# Shaping a nanobody against barrier-to-autointegration factor

The target, barrier-to-autointegration factor: MWLPRAGLSSIKMTTSQKHRDFVAEPMGEKPVGSLAGIGEVLGKKLEERGFDKAYVVLGQFLVLKKDEDLFREWLKDTCGANAKQSRDCFGCLREWCDAFL

The starting nanobody: EVQLVESGGGVVQPGRSLRLSCAASGFEPDGNLSHWVRQAPGKGLEWIGNILDNGTINYNPSLKSLVTISRDDSTNTLYLQMNSLRAEDTAIYYCARIEIHFSPNPGFNYVALYWGKGTLVTVSS

Structure prediction before any mutation:
């Protein structure tokens, strides 16, 4: 069992319980809606394009070299994520990768 | 050993078509996500599209009318068909593959990203 590194708090950011739950363990076959920032509406749009599992979205994050601007723009273009949603999703994936990769 | 080898690049005139290939070897049969990405001189990366394990294909909306991704599973080869090429399509084209394996046994999980060395496409004006 993997334990995430608490990212930490270097600033006063709050993360959601959804974020905490996601980074607490390997993502496995979790649905895309498990990602912070990805609710039912965005999740359905992502699923319609085949991004039905969180790991498929991780694939985009990795192929875009973990670049925040590129990933968030892709997410906006793909499912219509607003600034907060795309930031939360990016941060969730970044912290997961720091803990497990 | 794992390899991704792009081919089919070269110099073409504007308005022409070109088909790029990416031959893959050494990958596990499952858990792979395949992508095309390009980088024009002096520019950042531009995602072209992917093909997912289940065969679903997604495109960058700005390129969707110009490109077609396909895959031949019998030869483990990914293709990018590009049509009506323009000078701004001049770039190095890379295939990338993400190999993902999650197991109930944590010691057997991994995620790996592989890139080909790229194939240059030059569209002369």
């Amino acid at each position: 069992m993997w334990l995430p590194r608490a990212g930490l708090s270097s600033i006063k950011m709050t993360t959601s319980q959804k974020h905490r739950d996601f980074v607490a363990e390997p993502m496995g076959e979790k649905p895309v809606g498990s990602l912070a920032g990805i609710g039912e509406v965005l999740g359905k749009k992502l699923e319609e394009r085949g991004f039905d599992k969180a790991y498929v979205v991780l694939g985009q994050f990795l192929v875009l070299k973990k670049d925040e601007d590129l990933f968030r723009e892709w997410l906006k273009d793909t499912c219509g994520a607003n600034a907060k949603q795309s930031r939360d999703c990016f941060g969730c994936l970044r912290e997961w990768c720091d803990a497990f990769l | 050993e794992v390899q991704l080898v792009e081919s089919g690049g070269g110099v073409v005139q504007p308005g022409r078509s070109l088909r790029l290939s990416c031959a893959a070897s050494g990958f596990e049969p499952d858990g792979n996500l395949s992508h095309w990405v390009r980088q024009a001189p002096g520019k950042g990366l531009e995602w072209i599209g992917n093909i997912l394990d289940n065969g679903t294909i997604n495109y960058n909306p700005s390129l969707k009318s110009l490109v077609t991704i396909s895959r031949d599973d019998s030869t483990n080869t990914l293709y990018l068909q590009m049509n009506s090429l323009r000078a701004e399509d001049t770039a190095i084209y890379y295939c990338a593959r993400i190999e993902i394996h999650f197991s109930p046994n944590p010691g057997f999980n991994y995620v790996a990203l592989y890139w080909g060395k790229g194939t240059l496409v030059t569209v002369s004006s």

The site is mostly helical. Target Tyr55, Val56, Leu58, Gly59, Leu62 and Val63 form a largely nonpolar surface beside Gln60, with Glu29, Arg49, Lys65 and Asp77 supplying charges nearby. Numbering is sequential along each chain, and every substitution is in the binder. All structures and binding effects here are computed predictions rather than experimental measurements.

## p.His35Val/p.Asn109Phe

Problem: His35 in CDR1 hydrogen-bonds to target Gln60 and touches Val63, while Asn109 in CDR3 grazes target Pro26. What happens when they become valine and phenylalanine?

Solution: Predicted binding is greatly reduced. Phe109 reaches target Met27, Gly28, Tyr55 and Leu58, but Val35 cannot form the hydrogen bond. That loss, or the new ring's bulk, may outweigh the added contact.

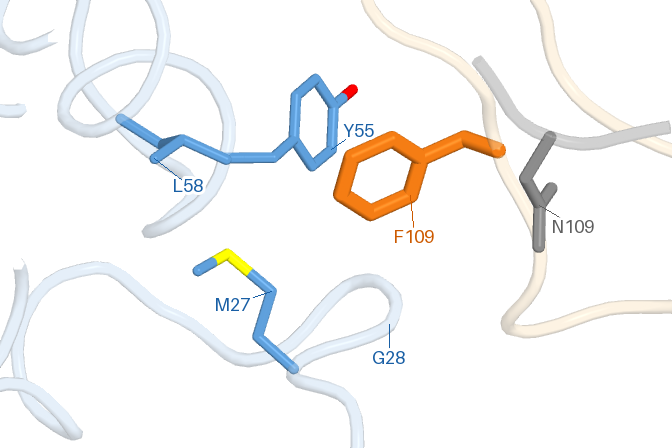
Close-up of p.Asn109Phe, old side chain gray and new orange, with target Met27, Gly28, Tyr55 and Leu58 in blue. Here and below, any dashes link polar atoms that lie close in one sampled model; the description keeps to bonds found in a majority of the models.

## p.His35Leu/p.Asn50His/p.Ile98Met/p.Pro106Leu

Problem: Binder His35 and Asn50 both hydrogen-bond to target Gln60. In CDR3, Ile98 rests on target Gly59 and Leu62, and Pro106 on target Trp2. How does replacing all four fare?

Solution: The mutant is a far poorer predicted binder. It has no reliable modelled placement, so contacts cannot explain why.

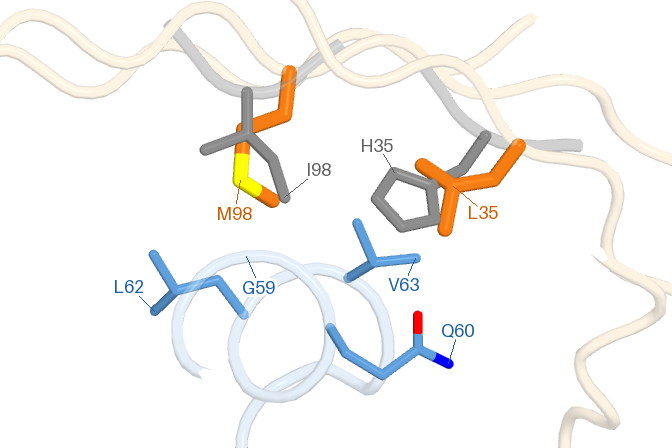
Substitutions p.Ile98Met/p.His35Leu with target Gly59, Gln60, Leu62 and Val63.

## p.Asn50Gly/p.Asp53Arg/p.Phe102His/p.Pro106Ser

Problem: In CDR2, Asn50 bonds to target Gln60 and Asp53 has no stable partner. In CDR3, Phe102 lies against target Met27, Gly28, Tyr55 and Trp96, and Pro106 against target Trp2. What do these substitutions do?

Solution: They are computed to be unfavorable. His102 hydrogen-bonds to target Glu29 but gives up the old packing, Ser106 makes no lasting contact, and both hydrogen bonds to target Gln60 vanish. The new bond probably cannot repay these losses.

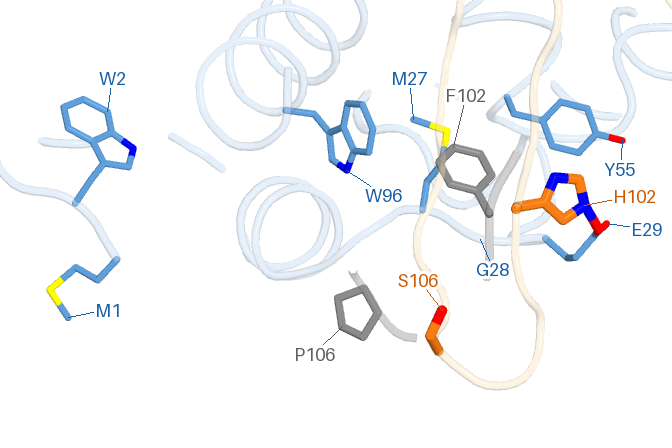
Substitutions p.Phe102His/p.Pro106Ser with target Trp2, Met27, Glu29, Tyr55 and Trp96.

## p.Leu33Ile/p.Val111Ala

Problem: Leu33 in CDR1 skims target Tyr55, Val56 and Gly59, and Val111 in CDR3 touches target Leu101. What follows from reshaping one and shortening the other?

Solution: A weaker binder is expected. Ile33 meets target Val56 and Ala111 still reaches target Leu101, while binder Leu113 replaces framework Trp115 on target Val63. Alanine may bury too little surface, though the contacts do not settle this.

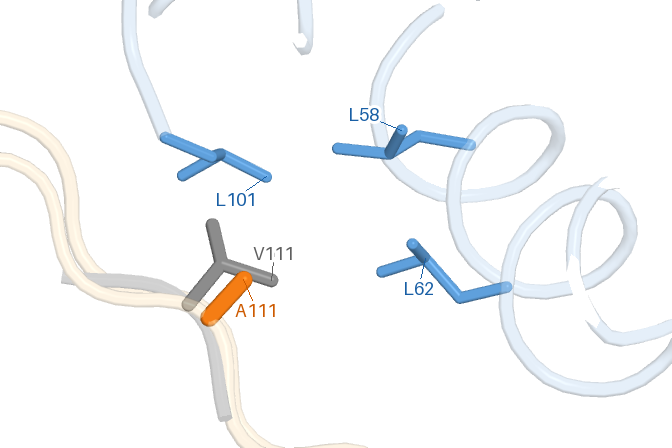
Substitution p.Val111Ala with target Leu58, Leu62 and Leu101.

## p.Asn54Gly/p.Asn109Val

Problem: Asn54 in CDR2 has no regular target contact, and binder Asn109 only brushes target Pro26. How do glycine and valine compare?

Solution: Predicted binding is improved, and this becomes the best design so far. Val109 settles against target Pro26, Trp96 and Leu101, although binder His35 loses its hydrogen bond. A compact nonpolar side chain plausibly suits this oily patch, but Gly54 may also help by relaxing its loop.

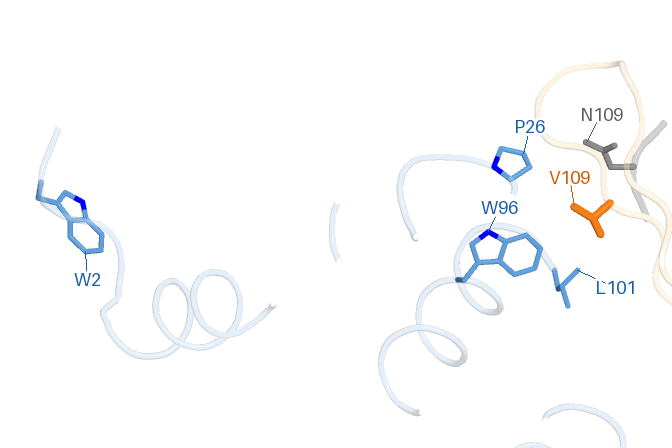
Substitution p.Asn109Val with target Trp2, Pro26, Trp96 and Leu101.

## p.Gly31Ile/p.Leu52Asn/p.Thr56Ile

Problem: Gly31 in CDR1 lacks a stable partner. In CDR2, Leu52 touches target Gly50, Phe51 and Val56, and Thr56 touches target Arg49 and Gly50. What does redistributing nonpolar bulk do?

Solution: It gives a better predicted binder, and all three substitutions are carried forward. Ile31 meets target Tyr55, as does binder Val109, and Ile56 stays on target Arg49. Extra coverage of the tyrosine may outweigh Asn52's near withdrawal and binder Asn50's lost bond to target Gln60.

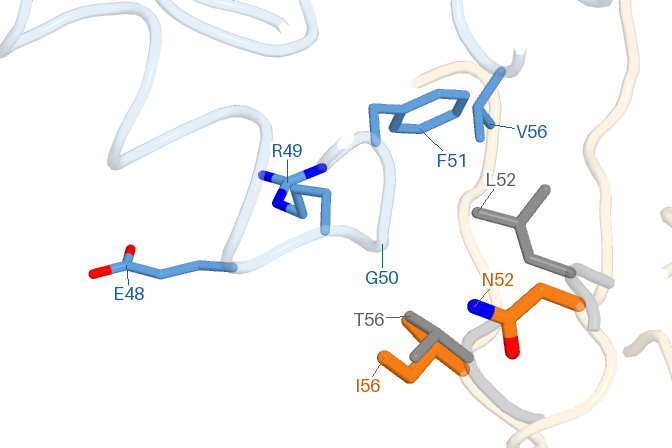
Substitutions p.Leu52Asn/p.Thr56Ile with target Glu48, Arg49, Gly50, Phe51 and Val56.

## p.Leu33Gln/p.His35Tyr/p.Ile56Tyr/p.Leu113Asp

Problem: Binder Leu33, His35 and Ile56 touch target Val56, Val63 and Arg49 respectively, and Leu113 in CDR3 covers target Leu62 and Val63. How do glutamine, two tyrosines and aspartate fare?

Solution: The set is predicted to be very harmful, and no dependable complex emerges. Placing aspartate's charge against nonpolar side chains is one possible cause.

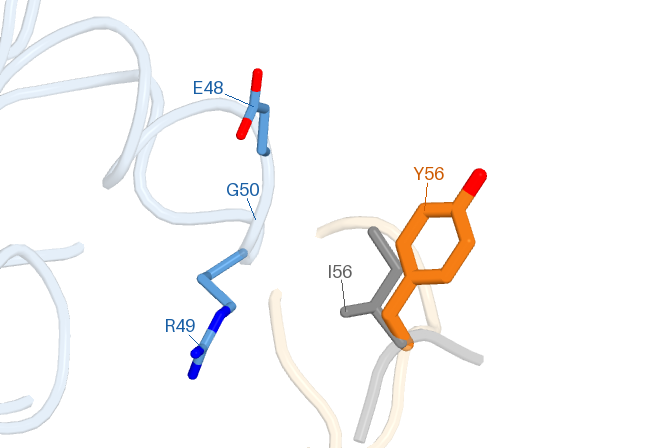
Substitution p.Ile56Tyr with target Glu48, Arg49 and Gly50.

## p.Ile31Val/p.His35Tyr/p.Ile56Leu/p.Asn58Trp

Problem: Binder Ile31 touches target Tyr55, and binder His35 target Val63. In CDR2, Ile56 and Asn58 contact target Arg49, with Asn58 bonding to its backbone. What comes of two modest swaps and two larger rings?

Solution: Predicted binding is sharply reduced. Tyr35 hydrogen-bonds to the backbone of target Gln60, and Trp58 spreads over target Arg49, Phe51 and Thr78. However, the Arg49 backbone bond goes, and binder Trp47, Ile98 and Val109 lose contacts. The rings may displace their neighbors.

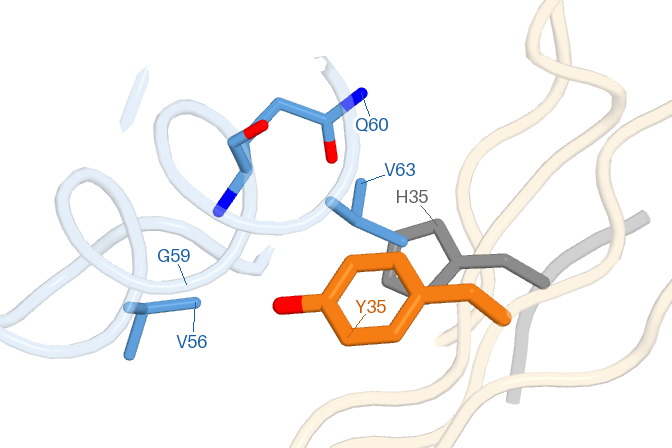
Substitution p.His35Tyr with target Val56, Gly59, Gln60 and Val63.

## p.Phe102Asn/p.Gly107Pro/p.Val109Leu

Problem: In CDR3, Phe102 now lies on target Glu29 and Tyr55, Gly107 skims target Gly28 and Glu29, and Val109 touches target Gly28 and Tyr55. How does the loop respond to these replacements?

Solution: The mutant is a poorer predicted binder. Asn102 hydrogen-bonds to target Glu29, Pro107 has no stable partner, and Leu109 shifts to target Met27 and Trp96. Positions 102 and 109 both leave target Tyr55, a likely cost.

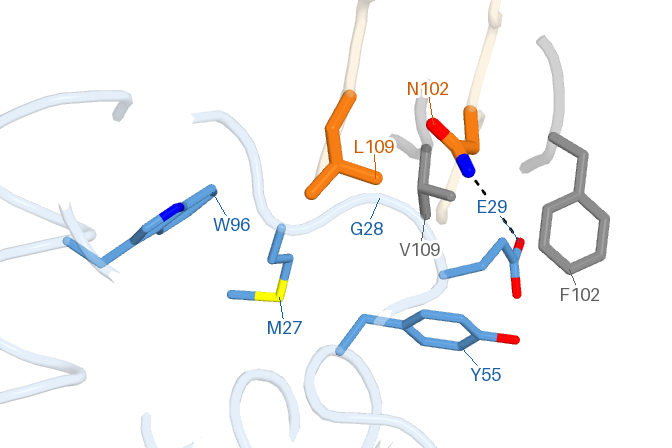
Substitutions p.Val109Leu/p.Phe102Asn with target Met27, Gly28, Glu29, Tyr55 and Trp96.

## p.Gly107Arg/p.Val111Tyr/p.Leu113Phe

Problem: Binder Gly107 grazes target Gly28 and Glu29, Val111 sits on target Leu58, and Leu113 on target Leu62 and Val63. What if all three grow?

Solution: This is computed to be strongly unfavorable. Tyr111 adds target Met27, Trp96 and Leu101 and bonds to the Gly28 backbone, Phe113 keeps the same partners, and Arg107 holds none. Binder Val109 loses target Tyr55, suggesting that the bulk disturbs the loop's fit.

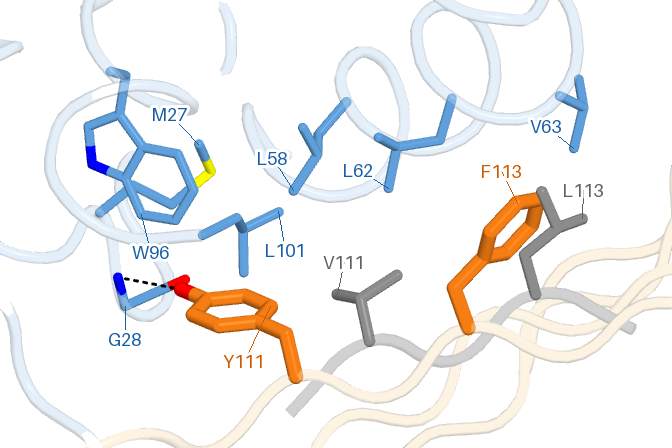
Substitutions p.Val111Tyr/p.Leu113Phe with target Met27, Gly28, Leu58, Leu62, Val63, Trp96 and Leu101.

## p.Leu33Phe/p.Asn58Lys/p.Phe102Trp/p.Leu113Phe

Problem: Binder Leu33 touches target Val56, and Asn58 bonds to target Arg49. Phe102 covers target Glu29 and Tyr55, and Leu113 target Leu62 and Val63. What do larger replacements bring?

Solution: A much weaker binder is expected, with no trustworthy bound arrangement. Crowding, or lysine's positive charge near target Arg49, could be responsible.

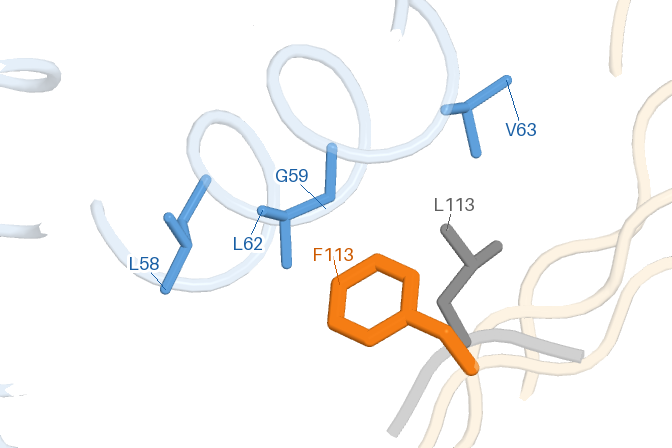
Substitution p.Leu113Phe with target Leu58, Gly59, Leu62 and Val63.

## p.Ile31His/p.Ile100Val/p.Phe102Leu

Problem: Binder Ile31, Ile100 and Phe102 all touch target Tyr55, and Phe102 also meets target Glu29. What happens when they change together?

Solution: Predicted binding is essentially unchanged, and the substitutions are not kept. Val100 stays on target Tyr55, His31 only brushes it, and Leu102 retains just target Glu29. A new hydrogen bond from binder Ile57's backbone to target Arg49 may compensate.

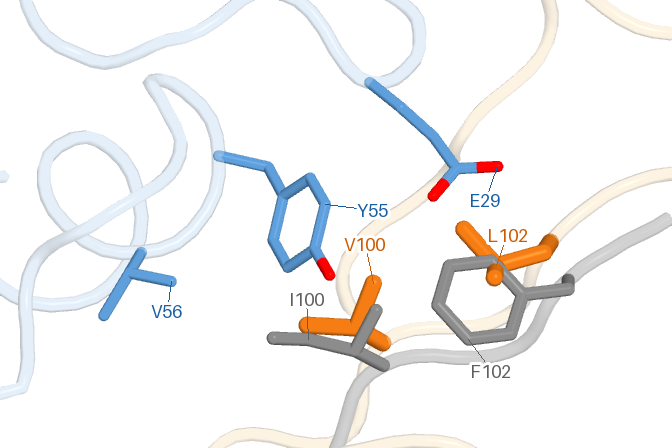
Substitutions p.Phe102Leu/p.Ile100Val with target Glu29, Tyr55 and Val56.

## p.Ile31Phe/p.Asn58Trp/p.Ile100Val

Problem: Binder Ile31 and Ile100 rest on target Tyr55, while Asn58 bonds to the target Arg49 backbone. How do two aromatics and a valine compare?

Solution: Predicted binding is greatly reduced, and the binder's placement is uncertain. Since Val100 is tolerated in the previous mutant, the rings are the likelier cause.

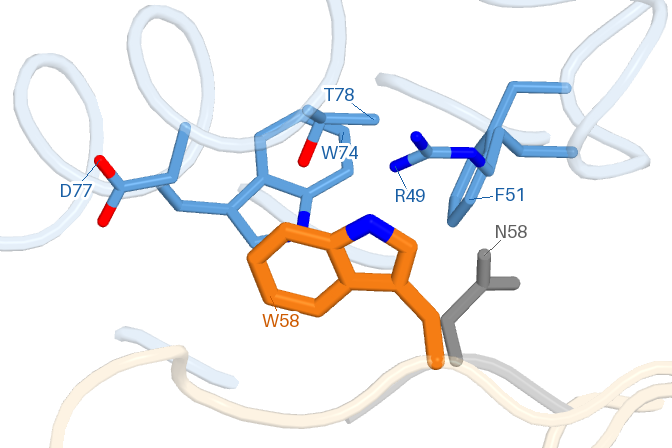
Substitution p.Asn58Trp with target Arg49, Phe51, Trp74, Asp77 and Thr78.

## p.Ile100Met/p.Val109Leu/p.Val111Thr

Problem: In CDR3, Ile100 touches target Tyr55, Val109 target Gly28 and Tyr55, and Val111 target Leu58. What do two longer side chains and a hydroxyl do?

Solution: They are predicted to be very harmful. Met100 reaches target Tyr55 and Leu58, and Leu109 target Met27 and Tyr55, but Thr111 hardly engages. Its hydroxyl probably suits the nearby target leucines poorly, and the longer chains may also fit less well.

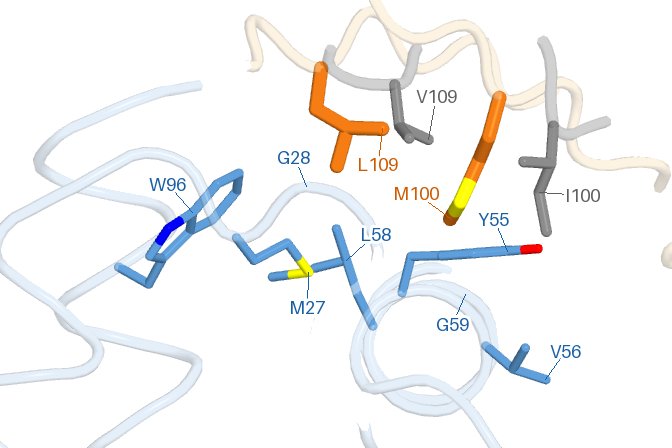
Substitutions p.Val109Leu/p.Ile100Met with target Met27, Gly28, Tyr55 and Leu58.

## p.Leu33Ile/p.Asn58Pro

Problem: Binder Leu33 lies on target Val56, and Asn58 both touches target Arg49 and bonds to its backbone. What changes with isoleucine and proline?

Solution: The pair is predicted to be harmless but no better, so it is not kept. Ile33 moves to target Tyr55, and Pro58 to target Gly50 and Phe51. New hydrogen bonds from binder Trp47 and Asn50 to target Gln60 may offset lost contacts with target Arg49 and Asp77.

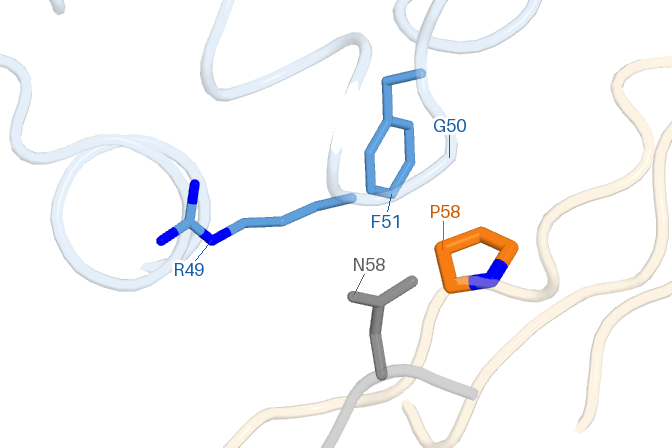
Substitution p.Asn58Pro with target Arg49, Gly50 and Phe51.

## p.Ile98Val/p.Phe102Ile/p.Asn105Asp/p.Leu113Val

Problem: In CDR3, Ile98 touches target Gly59 and Val63, Phe102 target Glu29 and Tyr55, and Leu113 target Leu62 and Val63. Asn105 has no stable partner. What follows from trimming three side chains and adding a charge?

Solution: Predicted binding is improved, and all four are kept. Ile102 and Val113 preserve the old contacts, Val98 retains target Gly59, and binder Ile100 gains target Val56. Smaller branched side chains may let the loop sit closer, though no substitution can be credited alone.

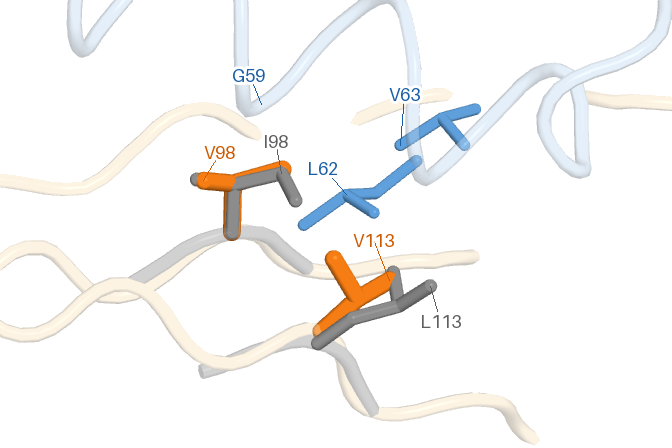
Substitutions p.Leu113Val/p.Ile98Val with target Gly59, Leu62 and Val63.

## What this target wants

The best design overall carries p.Gly31Ile/p.Leu52Asn/p.Asn54Gly/p.Thr56Ile/p.Ile98Val/p.Phe102Ile/p.Asn105Asp/p.Asn109Val/p.Leu113Val. It is a far better predicted binder than the start, with a confidently modelled interface.

Its sequence: EVQLVESGGGVVQPGRSLRLSCAASGFEPDINLSHWVRQAPGKGLEWIGNINDGGIINYNPSLKSLVTISRDDSTNTLYLQMNSLRAEDTAIYYCARVEIHISPDPGFVYVAVYWGKGTLVTVSS

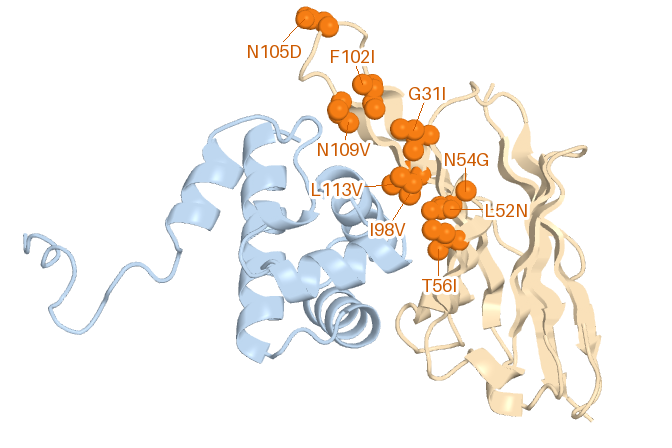
The whole final complex, target pale blue and binder pale orange, with side chains that differ from the start as orange spheres.

The predictions favor compact, branched, nonpolar side chains along CDR3. Binder Ile100, Ile102 and Val109 gather around target Tyr55, while binder Val98, Val111 and Val113 cover target Gly59, Leu58, Leu62 and Val63. In CDR1, Leu33 and His35 meet target Val56 and Val63. In CDR2, Ile56 and Asn58 hold target Arg49, though a mutant with proline at 58 is tolerated. Framework Leu45, Trp47, Pro61 and Trp115 extend the interface to target Leu64, Lys65, Trp74 and Asp77.

The predictions disfavor mutants that replace binder His35, put aromatic rings at 58, 109, 111 or 113, or put polar side chains at 102, 111 or 113. Because substitutions always come in groups, these are trends rather than isolated effects. On this surface, preserving a close nonpolar fit is predicted to matter more than gaining contacts through bulk.